# Nanobody design against a DUF3227 domain-containing protein

The target is a DUF3227 domain-containing protein from Candidatus Bathyarchaeota archaeon.

Target sequence: MKEEFEAIFEEAVDKGLSIIGSVSKEVILHFMSENYGVKKGSMGSDPSRIHEALMGILGDGARFAEKCILSALCELTGLEPITVKDKGFVEAIREIRRIYEEKRSRSPGI

Starting nanobody (both chains are numbered sequentially): QVQLQESGGGLVQAGGSLRLSCAVSGIVSSIILIYWYRQAPGKQRELVAIINSGGGTLYADSAKGRFTISRDNTKNTVYLQMDNLKPEDTAVYYCNAMTWGDNYWGQGTQVTVSS

Folding the sequences together gives this model.
Amino acid sequence: MKEEFEAIFEEAVDKGLSIIGSVSKEVILHFMSENYGVKKGSMGSDPSRIHEALMGILGDGARFAEKCILSALCELTGLEPITVKDKGFVEAIREIRRIYEEKRSRSPGI
Amino acid sequence: QVQLQESGGGLVQAGGSLRLSCAVSGIVSSIILIYWYRQAPGKQRELVAIINSGGGTLYADSAKGRFTISRDNTKNTVYLQMDNLKPEDTAVYYCNAMTWGDNYWGQGTQVTVSS
């Protein structure tokens, strides 16, 4: 079974980067793939690599891109942005995943 | 608003060097990164190099080992040093500034490498 959260996270990356603009997203995605091995279809499995890539490509601008990605991820998972207000990128994604998956494991309850 | 003006292009023999300049003006603090594209007639544009606000640089494979991107913050100018030039490097070179939501292009500078 495909990891559902990883697919949602990859969608959040796409949506978050789209806020920068379509030309800018293509530049960023090109270097993520070519220099960091971060490719469509498998991005969702390695948030640490995405952080590393955004820092290498955007420098200080990575902070804004990561904020946009986290905002999109909160929207897609039904969480409020305050859930991750004081967390770094990777820690925030782990926390959102934990909450999302706990909520879904309780939903099928007997 | 950001304005960009390229200069330093010209005709050079194969094996030679050129330094391109990109003078940046306007709201410079809004710039996330500056990058170079190039486009030869009838071909798709090709990314060459980027430099971010912290000075980090990345290069496309075609540029590695021969081209160096750098910045002089006192002059608000980004440079592309191009060494060991080949006829395949013949193109119009554009510098670009990325901001949130927008990209700004210069008018381009022609580089022609004769064999």

Every structure and outcome here is a computed prediction, and no binding was measured.

## CDR1 and CDR2

The first variant is Y35H+L58F+Y59D. The binder's Tyr35, in CDR1, rests on target Val27. In CDR2, its Leu58 lies against target Phe31, Asn35 and Ile57, and its Tyr59 grazes target Phe31 and Asn35. The variant is a poorer predicted binder than the start, which remains the running best. It has no reliable placement on the target. Two tyrosines give way to smaller, more polar residues, which may suit this largely hydrophobic surface less well.

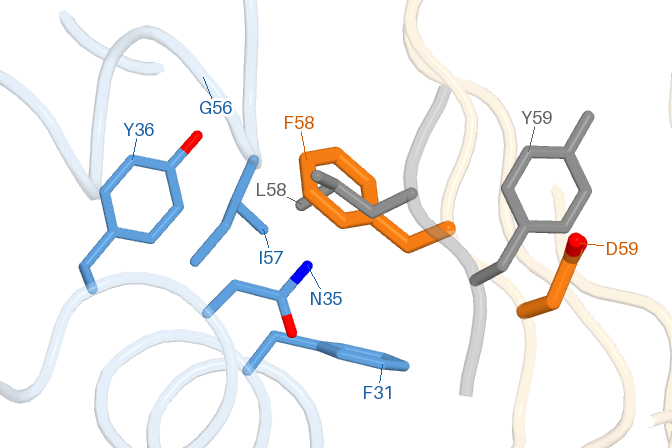
L58F and Y59D near target Phe31, Asn35 and Ile57, with old side chains in gray, new ones in orange and target residues in blue. Dashes in these pictures mark polar contacts in a single prediction; the text follows the consensus of the predictions, so the two can differ.

In L33I+T57A, the binder's Leu33 (CDR1) starts against target Ile57, while its Thr57 (CDR2) has no lasting contact. The pair comes out ahead in the prediction and becomes the running best. Ile33 meets target Leu58 instead, and Ala57 makes no steady contact either. Branching closer to the backbone may give Ile33 a better fit, though the alanine could contribute indirectly.

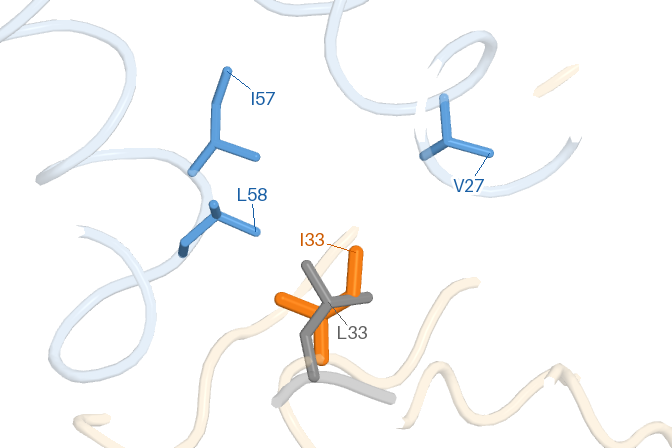
L33I beside target Val27, Ile57 and Leu58.

N52F+Y59F alters two CDR2 residues. The binder's Asn52 hydrogen-bonds to the backbone of target Gly56 and touches target Leu58 and Gly59, while the backbone of its Tyr59 bonds to target Asn35. The change is predicted to destabilize the complex greatly and is dropped. No dependable binding mode emerges. Phenylalanine cannot replace the side-chain hydrogen bond at 52, a plausible cost, although Tyr59 loses its hydroxyl at the same time.

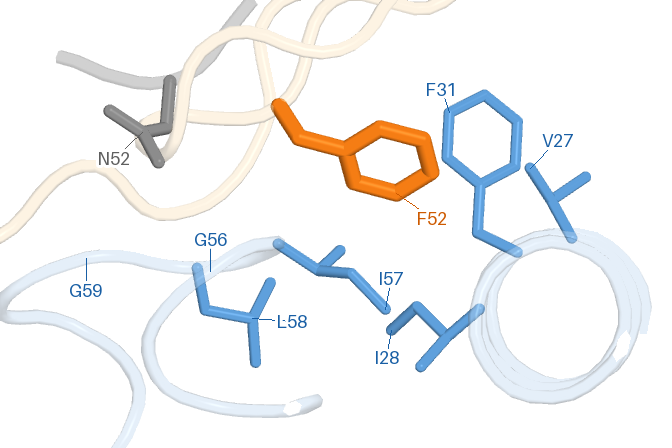
N52F with target Phe31 and the stretch from Gly56 to Gly59.

## CDR3 and the CDR2 contacts

M98L+W100F changes CDR3, where Met98 lies on target Ser24 and Val27, and Trp100 spans target Ile20, Gly61 and Phe64. This is a much poorer predicted binder, so the running best stands. Leu98 touches target Ile20 and Ser24, and Phe100 keeps only target Phe64. Backbone hydrogen bonds from the binder's Tyr59, Asp61 and Gly101 also vanish, suggesting that the shorter side chains change how the whole nanobody sits.

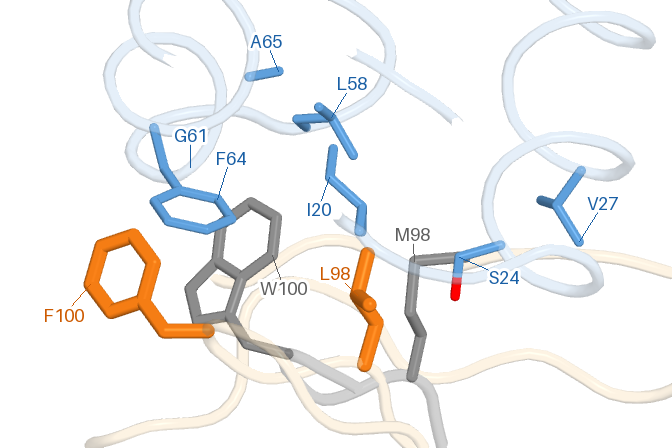
M98L and W100F among target Ile20, Ser24, Val27 and Phe64.

Next comes I50L+N52L+G101W. The binder's Ile50 (CDR2) nestles against target Phe31 and Ile57, its Asn52 bonds to target Gly56, and its Gly101 (CDR3) shares a backbone hydrogen bond with target Ile20. The variant falls far behind in the prediction and is discarded. Its position on the target is uncertain. Leucine at 52 again removes a hydrogen-bond donor, but the reshaped side chain at 50 or the bulk at 101 could also be responsible.

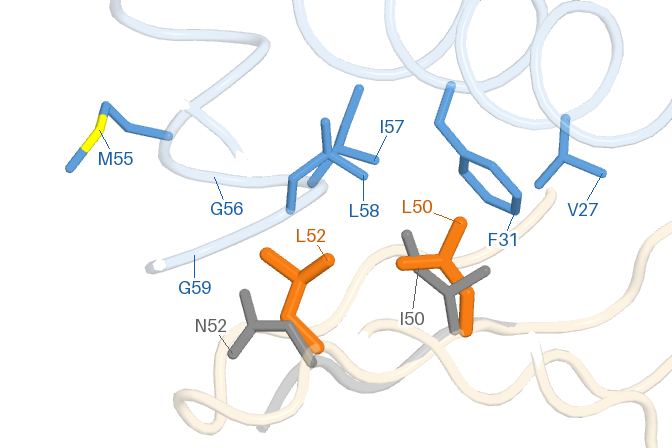
N52L and I50L, laid onto the earlier design's pose, near target Phe31, Gly56 and Ile57.

N52I+G101M+N103T revisits the residues bonded to target Gly56 and Ile20, and adds CDR3's Asn103, which touches target Val23 and hydrogen-bonds to target Ser24. These substitutions are expected to reduce affinity and are not kept. The nanobody docks differently, with Ile52 on target Phe31 and Ile57 and neither Met101 nor Thr103 in steady contact. Losing polar anchors in both loops may be what lets it shift.

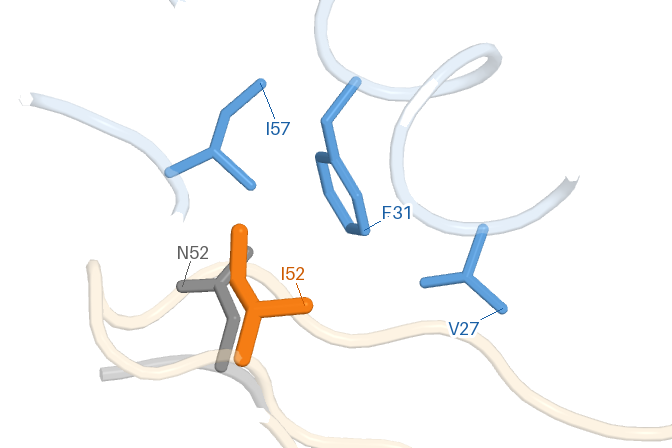
N52I near target Val27, Phe31 and Ile57, with the old binder laid onto the new pose.

I50F+T99H replaces the binder's Ile50, against target Phe31 and Ile57, and its Thr99 in CDR3, which just brushes target Ser24. The pair is predicted to destabilize the complex severely, leaving the running best unchanged. No trustworthy docking is found. A rigid ring may be too large for the space Ile50 fills, though the histidine's effect cannot be separated from it.

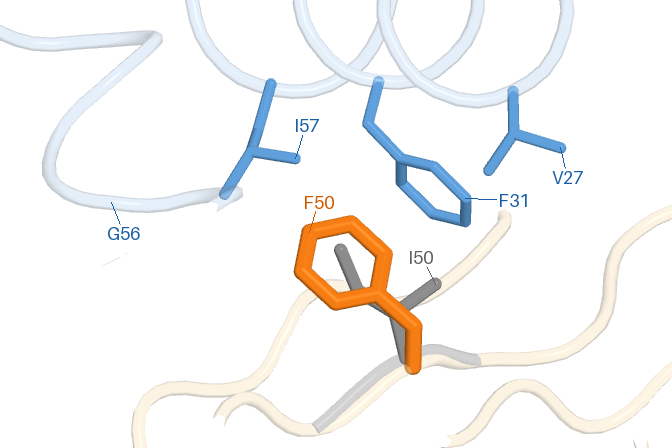
I50F, laid onto the earlier design's pose, beside target Val27, Phe31 and Ile57.

I34T+G101L combines CDR1's Ile34, which has no regular target contact, with Gly101, whose backbone bonds to target Ile20. The result is a better predicted binder, and both substitutions enter the running best. Neither new residue touches the target consistently, so the contacts do not explain the gain. The bond to Ile20 appears to be dispensable.

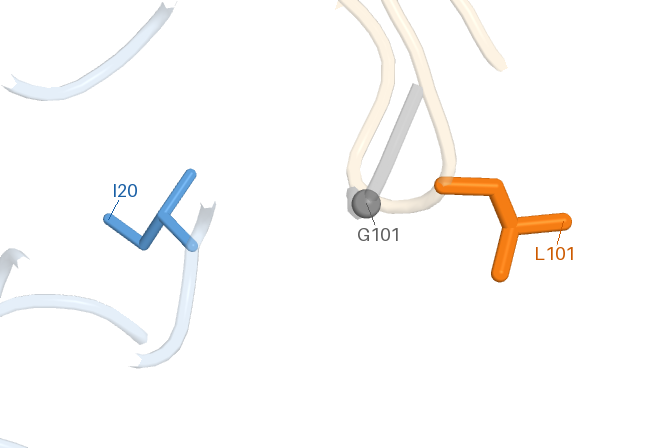
G101L near target Ile20.

## The polar contacts and their neighbors

N52R+N103E puts charges at two hydrogen-bonding positions: the binder's Asn52, on target Gly56 and Leu58, and its Asn103, on target Val23 and Ser24. The prediction puts it far behind, and it is set aside. The complex has no well-defined arrangement. Both new side chains can form hydrogen bonds, but they are longer and may be hard to accommodate with the loops as they stand.

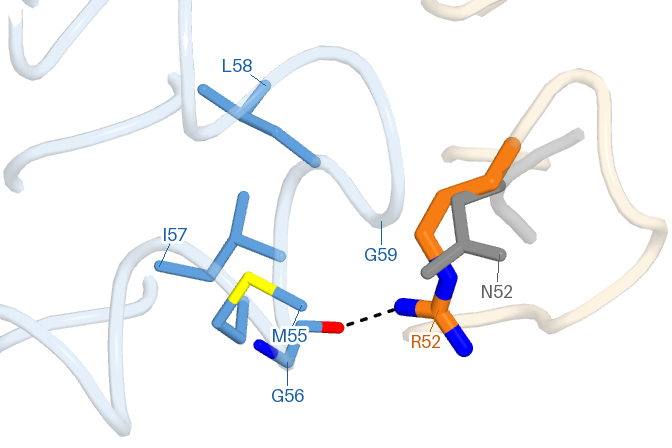
N52R beside target residues Met55 to Gly59.

N52K+W100M changes the same Asn52 along with Trp100, which covers target Ile20, Gly61 and Phe64. A large reduction in affinity is expected, and the running best stays. The variant cannot be placed with confidence. Lysine's flexible tip may hold the target's Gly56 backbone poorly, and methionine offers less surface than tryptophan, but neither is tested alone.

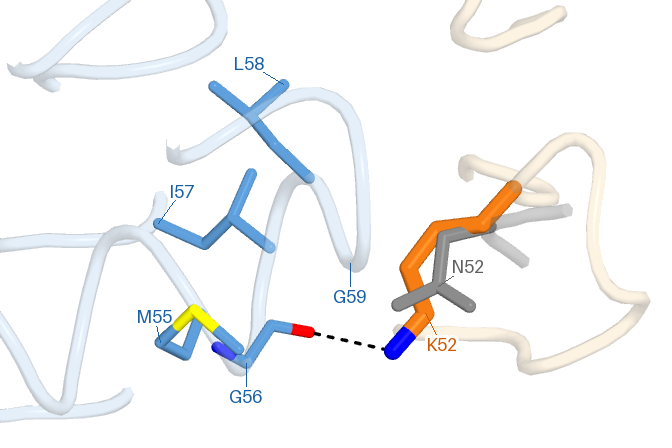
N52K beside target Gly56, Ile57 and Leu58.

G54D+N103E adds acids at CDR2's Gly54, which has no steady contact, and at Asn103, beside target Val23 and Ser24. It is a far poorer predicted binder and is not carried forward. Glu103 touches target Gly21 and Val23 and hydrogen-bonds to the backbone of target Ser22, Val23 and Ser24, a natural match because the start of a helix exposes NH groups. Asp54, however, lands on target Gly59, close to the like charge of target Asp60. Some contacts appear elsewhere, but the binder's Ile33 leaves target Leu58 and its Ile50 leaves target Ile57. Repulsion and lost packing may outweigh the new bonds.

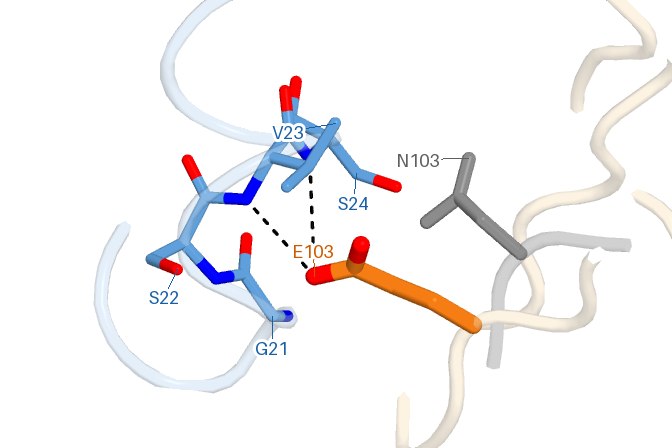
N103E with target Gly21, Ser22, Val23 and Ser24.

In S53N+Y59W+N103R, the binder's Ser53 (CDR2) initially skims target Asp60, its Tyr59 backbone bonds to target Asn35, and its Asn103 bonds to target Ser24. The trio is predicted to destabilize the complex strongly and is dropped. No clear binding mode results. Arginine cannot accept hydrogen bonds from the helix's exposed NH groups, which may matter, as may the larger ring at 59.

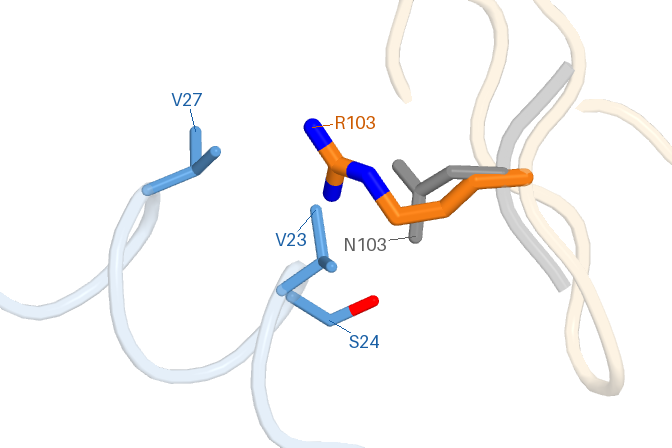
N103R, laid onto the earlier design's pose, near target Val23, Ser24 and Val27.

I32E+I50L+W100L touches all three CDRs. The binder's Ile32 sits on target Leu58, its Ile50 on target Phe31 and Ile57, and its Trp100 on target Ile20, Gly61 and Phe64. The variant comes out far behind in the prediction, so nothing is kept. Its placement is unresolved. A carboxylate against the target's leucine is a likely penalty, although the other substitutions may add to it.

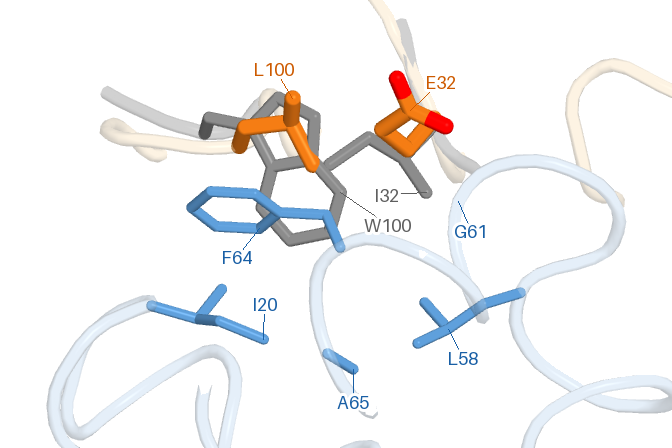
W100L and I32E near target Ile20, Leu58, Gly61 and Phe64.

N52R+D102G+N103E again replaces Asn52, on target Gly56 and Leu58, and Asn103, on target Val23 and Ser24. It also changes CDR3's Asp102, which makes no stable contact. This combination is expected to enhance affinity and becomes the running best. Arg52 keeps the bond to the target's Gly56 backbone and lies along target Ile57 and Leu58. Glu103 touches target Gly21 and Val23, bonding to the backbone of Val23 and Ser24 and to the Ser24 side chain. The binder's Ile32 gains target Gly61 and Phe64 and its Tyr35 gains target Val23, while contacts with target Ile57 (from Ile50), Asn35 and Glu34 fade.

Only D102G separates this variant from N52R+N103E, so it makes the difference in this setting, even though Gly102 merely grazes target Ile20. Glycine may let the loop bend to seat Glu103, or help by removing the negative charge next to it.

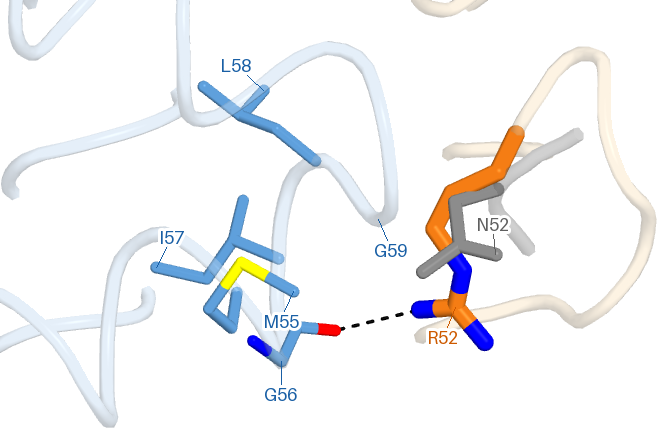
N52R with target Gly56, Ile57 and Leu58.

## Around target Leu58 and Phe64

V28I+W100L pairs CDR1's Val28, which lacks a steady contact, with Trp100, now resting only on target Phe64. The two designs come out about level in the prediction, and the running best is retained. Ile28 makes no steady contact, and Leu100 still meets target Phe64. A smaller hydrophobic side chain seems sufficient now that Ile32 also reaches that ring.

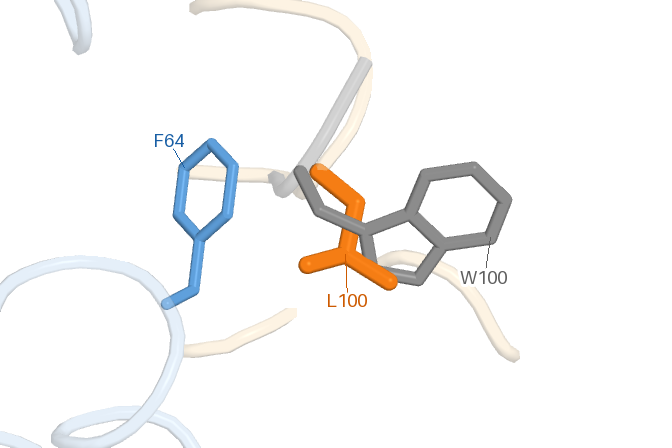
W100L against target Phe64.

I32V+I33K+I50R alters the binder's Ile32, on target Leu58, Gly61 and Phe64, its Ile33, also on target Leu58, and its Ile50, on target Phe31. It is a much poorer predicted binder and is discarded. The prediction settles on no reliable complex. Burying two positive charges against hydrophobic residues is probably costly, and valine has less reach than isoleucine.

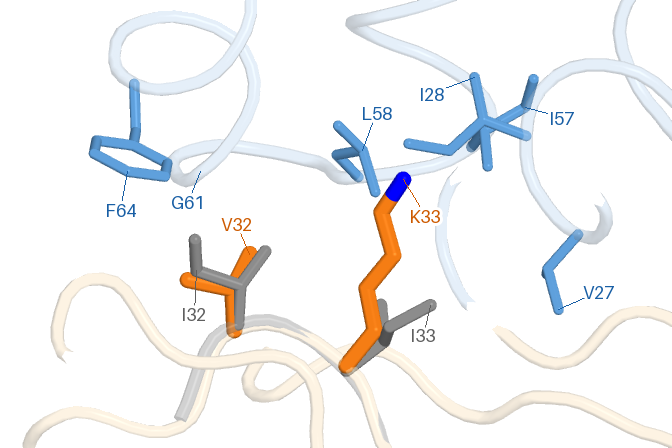
I32V and I33K, laid onto the earlier design's pose, near target Ile57, Leu58 and Phe64.

I32H+I33Y+L58I changes the same CDR1 pair on target Leu58, plus the binder's own Leu58, which contacts target Phe31 and Ile57. It is expected to reduce affinity sharply and is not kept. The binding mode is again uncertain. Bulkier, partly polar rings may fit poorly where the isoleucines sat, though the altered branching at 58 could contribute.

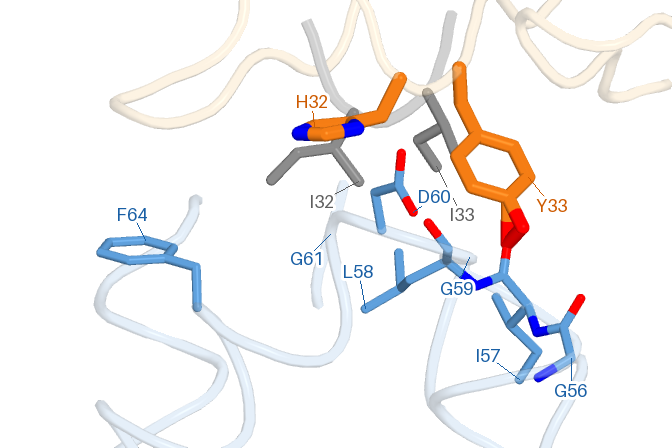
I32H and I33Y near target Ile57, Leu58, Gly61 and Phe64.

## The whole interface

The best design overall carries L33I+I34T+N52R+T57A+G101L+D102G+N103E. It is a far better predicted binder than the start, and its interface is modelled with confidence.

Final sequence: QVQLQESGGGLVQAGGSLRLSCAVSGIVSSIIITYWYRQAPGKQRELVAIIRSGGGALYADSAKGRFTISRDNTKNTVYLQMDNLKPEDTAVYYCNAMTWLGEYWGQGTQVTVSS

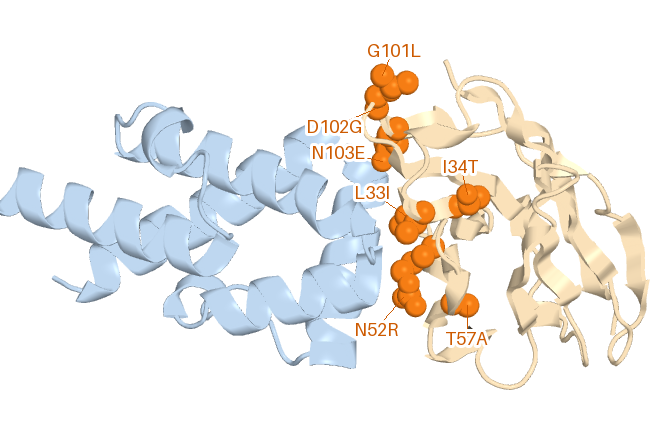
The final complex, with the target in pale blue, the binder in pale orange and side chains that differ from the start as orange spheres.

The predictions favor hydrophobic cover for the target's helical face. The binder's Ile32 and Ile33 cover target Leu58, its Leu47, Ile50 and Leu58 surround target Phe31, and its Met98 reaches target Ile20, Ser24, Ile28 and Leu58. Position 100 meets target Phe64, where tryptophan and leucine both appear acceptable in the final setting. Binder tyrosines 35 and 37 rest on target Val23, with Tyr35 also touching Val27 and bonding to Ser24.

Among polar contacts, the predictions favor a hydrogen-bond donor at binder position 52 for the target's Gly56 backbone, and an acceptor at 103 for the helix start around target Ser24. Arg52 and Glu103 fill these roles, but come out ahead only alongside Gly102. The framework's Arg45 adds a salt bridge to target Glu26, while the binder's Asp61 remains near the like charge of target Glu34.

The predictions disfavor variants with charges or rings at binder positions 32, 33 and 50, a purely hydrophobic residue at 52, an acid near target Asp60, or arginine at 103. Each of these appears only alongside other substitutions, so its individual cost is an inference.